Interviewer: What surface does this minibinder cover?

Designer: A stretch of beta sheet, with a neighbouring helix and loops, on an RNase H type-1 domain-containing protein from Enterococcaceae. All structures and outcomes here are computed predictions, untested by experiment.

Interviewer: The target sequence is: MLKIFTDAATNLERSGGGIVIISDKQKQLAIPMTEKNNHQAELAVILYALNYLVDHQLNDQSVLLYSDSKTAIKILDQGQTKNKLFLPYLSEFNELAPLFPLLILQWIPEAKNKGADNLARQGLRKEL

The starting binder, our first incumbent, is: SLKWALFNATDDRDELAIAAGLLIIKFIERAEEYLAAGEGPDETERKIRRAYDYLFDKVRKIMAILSQ

Structure prediction before any mutation:
Amino acid sequence: MLKIFTDAATNLERSGGGIVIISDKQKQLAIPMTEKNNHQAELAVILYALNYLVDHQLNDQSVLLYSDSKTAIKILDQGQTKNKLFLPYLSEFNELAPLFPLLILQWIPEAKNKGADNLARQGLRKEL
Amino acid sequence: SLKWALFNATDDRDELAIAAGLLIIKFIERAEEYLAAGEGPDETERKIRRAYDYLFDKVRKIMAILSQ
Repeated sequence: MLKIFTDAATNLERSGGGIVIISDKQKQLAIPMTEKNNHQAELAVILYALNYLVDHQLNDQSVLLYSDSKTAIKILDQGQTKNKLFLPYLSEFNELAPLFPLLILQWIPEAKNKGADNLARQGLRKEL
Repeated sequence: SLKWALFNATDDRDELAIAAGLLIIKFIERAEEYLAAGEGPDETERKIRRAYDYLFDKVRKIMAILSQ
């Protein structure tokens, strides 16, 4: 089983993504991203994490992904949105999700997600 | 609460069991939201059915893992 923690940090111009991947060892990613909208950034970092798992052939197991974004989790779990800003992210998720035998999205409070938050802030400082 | 137990779980099997419980609670919360939305009975039923199929597919997969 893989446990993943994601978070995003935004400013007026761009965003950073933070990803912690926990198995028998821990992988940490700090990613510069282009999204300025906080909800789009939260969706983007989740998709980055899922693409990372597929690209590294780690998607063949149960994956439990934690996010502190109720909005991002709700959009992805509901599988539909009327907001045009979120449709491209949802479309990508719908292509990725079937590649996972079991993918679970779970909400956690921000206070429980500090590792991913720190990495998101580091990603925000990186050049694109 | 189940959320507290999840955040303090130390065993993958316990974490999956708690995740299954949280998925069931999420379904109840979604169903209550859709019933309250006032979109009419056909749209409400469609949304509840879709939420059930999505969330309980995951619950069933967890229970299969835990039965091993």

Does the L23I/Y54F/I65V variant hold onto the target as well as the start?

Designer: No, it is predicted to hold on less well, so the incumbent stays. On binder helix 3, F54 still touches target D77 but lacks the hydroxyl that hydrogen-bonds to it. Binder positions 23 and 65 only graze the target either way. The lost bond is a plausible cause, though no mutation is isolated.

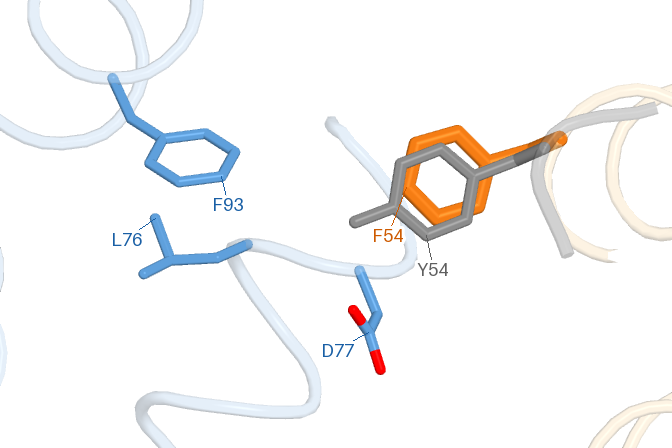
Y54F beside target L76, D77 and F93, with the old side chain gray, the new orange and target residues blue. The close-ups each come from a single predicted structure, whose polar contacts are dashed; some don't hold up in repeat predictions, and the text doesn't count them.

Interviewer: Is the F7P variant a weaker or stronger partner?

Designer: Stronger, by prediction, and it becomes the incumbent. On helix 1, F7 rests against target I108, P109 and K112, whereas proline only brushes target K3. Binder R50 gains a hydrogen bond to the backbone of target D77, but the local contacts don't explain the improvement.

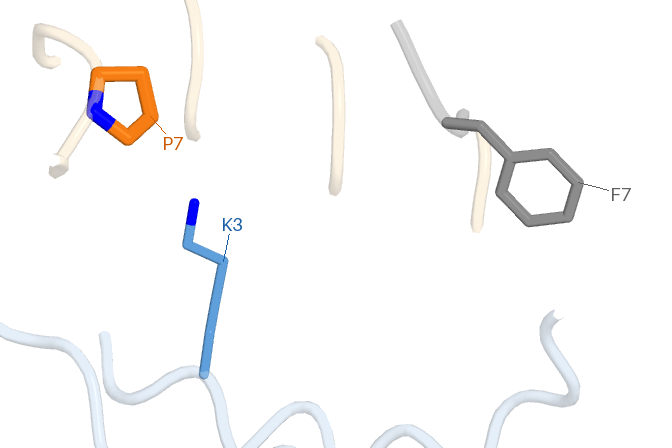
F7P near target K3, with the old binder laid onto the new pose.

Interviewer: Does W4D give the target a stronger partner?

Designer: No, an equivalent one is predicted, so W4 stays. Neither residue makes steady target contact from this helix 1 position.

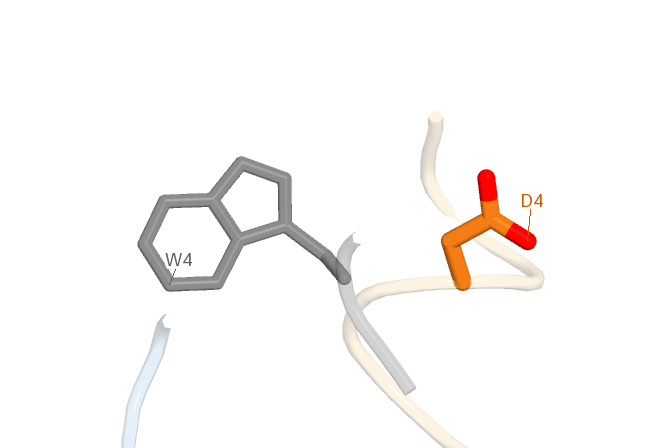
W4D, with the old binder laid onto the new pose and no target residue close enough to draw.

Interviewer: After R50Y, how well does the binder bind?

Designer: About as well as before, the prediction says. On helix 3, arginine hydrogen-bonds to the backbone of target D77 and Q78. Tyrosine instead lies against target Q78 and G79, perhaps compensating through packing. R50 remains.

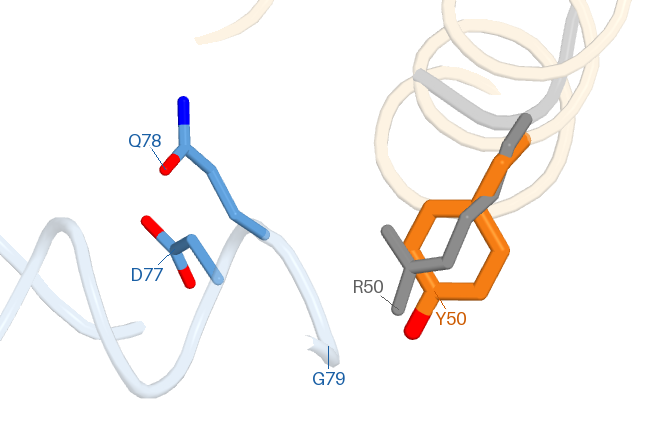
R50Y beside target D77, Q78 and G79.

Interviewer: Is binding better after E15Q, or not?

Designer: It is predicted to be worse, so E15 stays. This helix 2 glutamate forms a salt bridge with target K3, hydrogen-bonds to target Y66 and touches target L64. Neutral glutamine only skims them, and binder L23 and R50 lose contacts too. The cost may reflect that wider loosening.

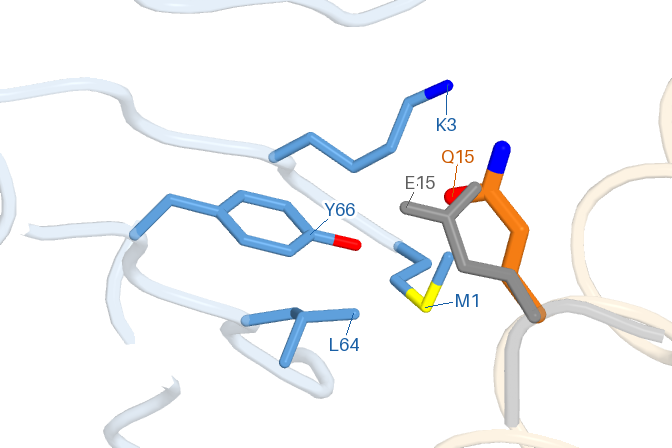
E15Q among target M1, K3, L64 and Y66.

Interviewer: Does L55F damage the interface?

Designer: No, it is expected to benefit binding, and it joins the incumbent. On helix 3, leucine has no lasting target contact, while the larger ring reaches target D77, probably filling spare space. Binder A19 also meets target I104.

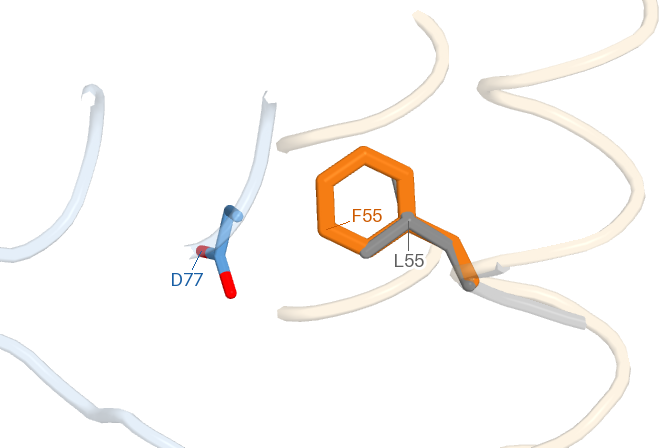
L55F beside target D77.

Interviewer: Does the E15T variant still hold on as well?

Designer: Yes, just as well in the prediction, though it isn't adopted. Threonine gives up glutamate's salt bridge and hydrogen bond and nestles against target M1 and K3, suggesting those bonds are dispensable in this incumbent.

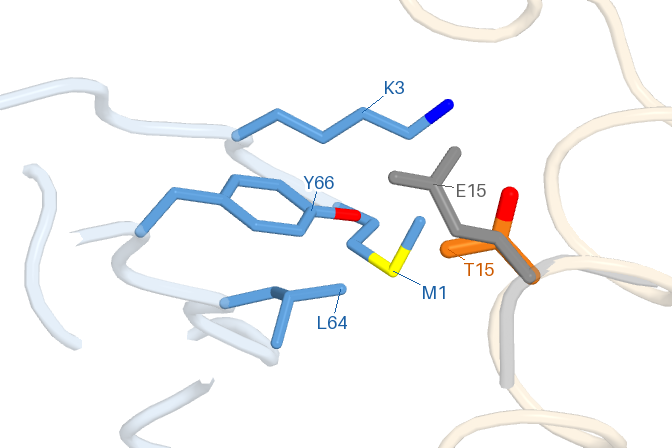
E15T among target M1, K3, L64 and Y66.

Interviewer: With F55 present, is the E15Q variant a weaker or stronger partner?

Designer: Neither, as modelled, so E15 remains. Glutamine now hydrogen-bonds to target K3, and binder D12 takes over the salt bridge. That compensation may be why the same mutation costs less here than earlier.

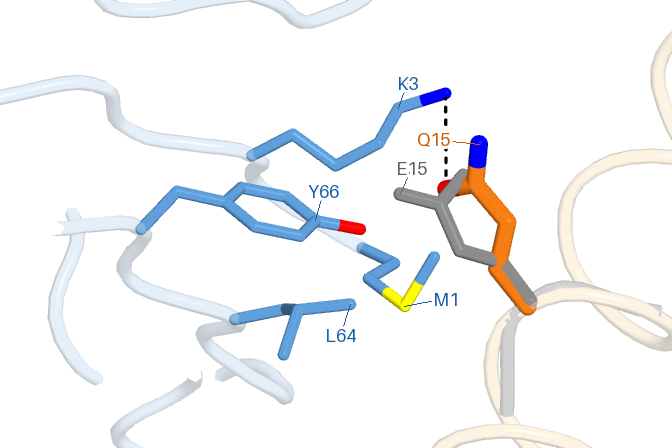
E15Q near target M1, K3, L64 and Y66.

Interviewer: Does F55Y make a stronger partner than the incumbent?

Designer: No, the prediction is an equivalent one, and F55 stays. Both rings sit against target D77, so the hydroxyl seems to add nothing.

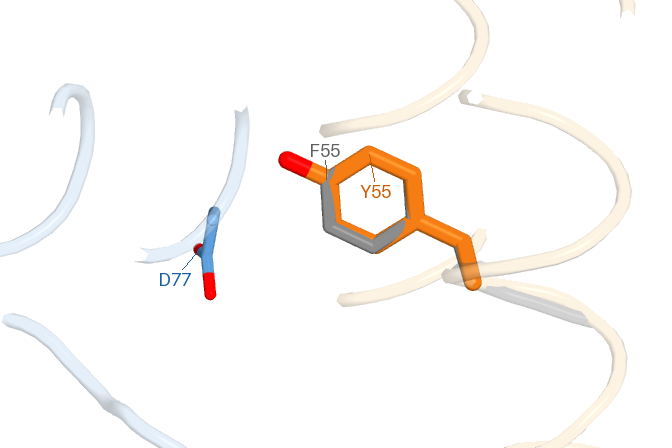
F55Y beside target D77.

Interviewer: How well does it bind after D12E/F55I/I65A?

Designer: Far less well, by prediction, so none is kept. Position 12, on helix 2, still touches target M1. On helix 3, however, I55 loses target D77, and A65 loses a faint contact with target S62 and L102. The binder shifts, and its R50 loses a backbone hydrogen bond. Shrinking those side chains may unseat the helix, but the mutations can't be judged separately.

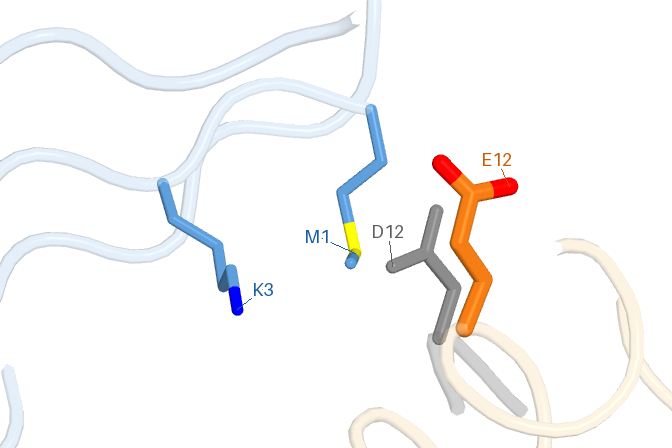
D12E beside target M1 and K3.

Interviewer: Is binding better after P7F/E15T/R30T?

Designer: Yes, predicted binding is better, and all three enter the incumbent. Where proline has no steady contact, restored F7 meets target F5 and K112, and neighbouring binder L6 settles onto target L64, Y66 and Q106. T15 trades glutamate's bonds for contact with target M1. On helix 2, T30 barely reaches target Q78 but removes a positive charge near target K74, possibly easing repulsion. Some packing on target L102 and I104 is lost. No single mutation can take the credit, and the value of F7 apparently depends on its surroundings.

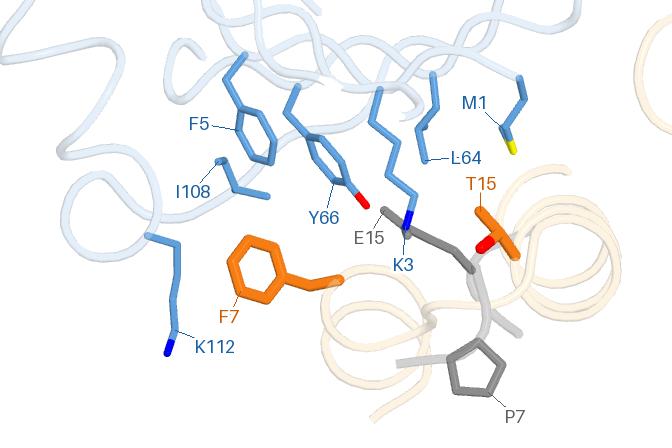
E15T and P7F with target M1, K3, F5, Y66 and K112.

Interviewer: Does L22M harm the interface?

Designer: No, binding is expected to hold, and L22 stays. Both residues only graze target Q106 from helix 2, although binder L6 loses contact with target Y66.

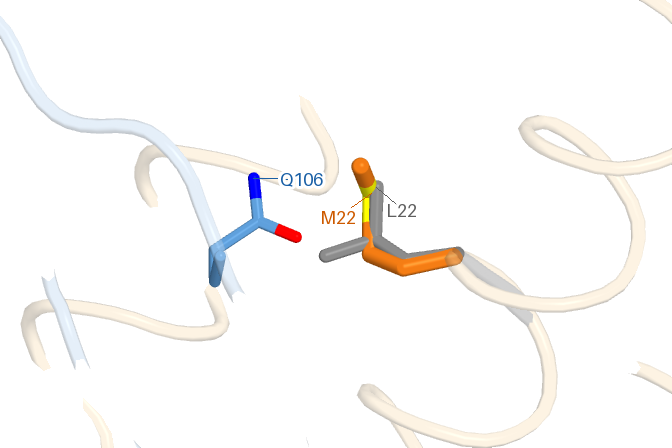
L22M beside target Q106.

Interviewer: Does the R46E/F55Y/K61E variant hold on as well as before?

Designer: Yes, about as well, as computed, and the incumbent stands. Along helix 3, E46 loses a light touch on target Q80, Y55 only skims target D77, and E61 swaps a hydrogen bond to target P101's backbone for contact with target L102. Binder K26 and Y34 lose bonds too, while F7 gains target Y66. The contacts don't readily explain this tolerance.

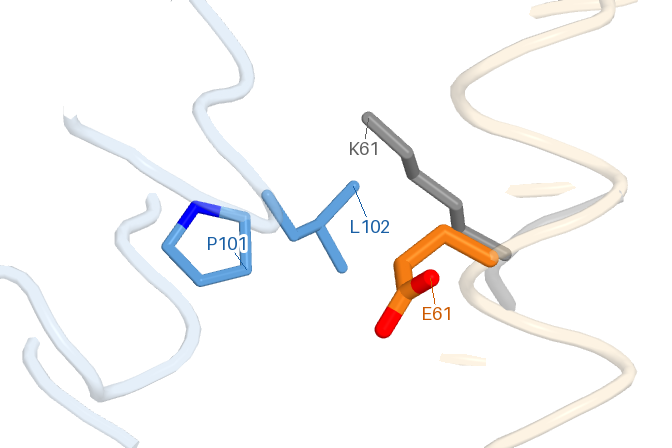
K61E beside target P101 and L102.

Interviewer: Is the R50Q variant weaker or stronger?

Designer: Neither, by prediction, so R50 stays. The shorter glutamine loses the backbone hydrogen bonds and only brushes target D77 and Q78. Together with the R50Y trial, this suggests those bonds aren't essential.

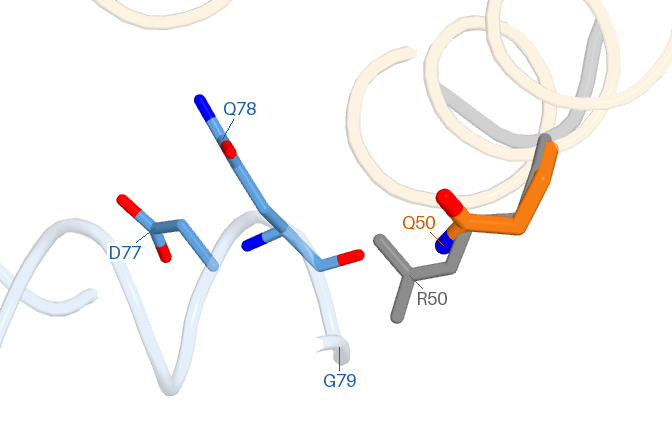
R50Q beside target D77, Q78 and G79.

Interviewer: Does S1N/W4D/T15I give the target a stronger partner?

Designer: No, a comparable one is predicted, and none is carried forward. Binder position 1, at the chain's tip, stays clear of the target. D4 replaces tryptophan's packing on target K112 with a salt bridge, perhaps an even trade. I15 touches target M1 as threonine does, while binder A9 loses its backbone hydrogen bond to target K3.

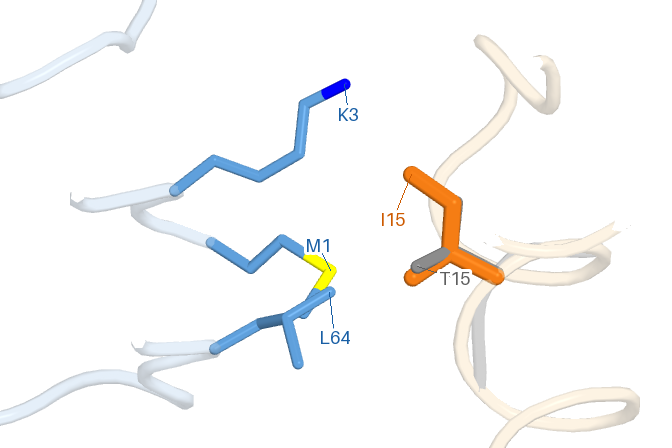
T15I beside target M1, K3 and L64.

Interviewer: And after F7Y, how well does it bind?

Designer: It is expected to bind about as well, so F7 stays. Either ring lies against target F5 and K112, with no evident role for the hydroxyl.

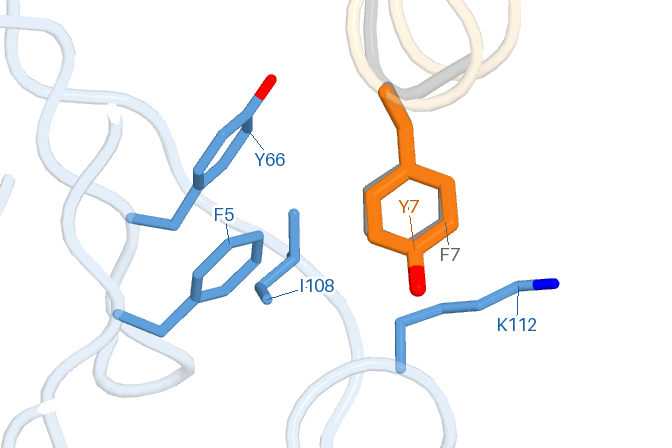
F7Y among target F5, Y66, I108 and K112.

Interviewer: Which design ranks best overall?

Designer: The start with E15T/R30T/L55F, predicted to bind far better than the original: SLKWALFNATDDRDTLAIAAGLLIIKFIETAEEYLAAGEGPDETERKIRRAYDYFFDKVRKIMAILSQ

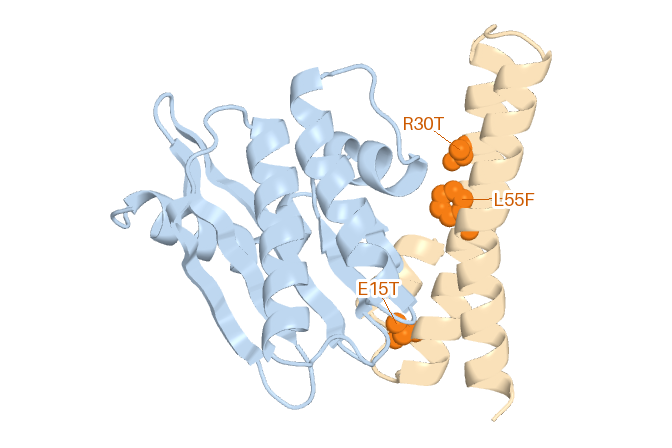
The final complex, with the target pale blue, the binder pale orange and the E15T/R30T/L55F side chains as orange spheres.

Interviewer: What does this target want from a binder?

Designer: The predictions favor an aromatic ring at binder position 55 against target D77, which also bonds with binder Y54 and K26. Nearby, binder E33 pairs with target K74, and binder Y34 hydrogen-bonds to target Q78. Over the sheet, the best design places hydrophobic L6, F7, L23 and I62, while its K26 and K58 hydrogen-bond to the strand backbone. Most of these contacts aren't tested individually.

Position 7 takes either phenylalanine or tyrosine, though proline is preferred in the starting sequence. Threonines at 15 and 30 are favored together with F7, and positions 4, 22 and 50 tolerate the replacements tried. On the evidence of combined mutations, the predictions caution against shrinking positions 55 and 65 together, removing the Y54 hydroxyl, or placing positive charge beside target K74.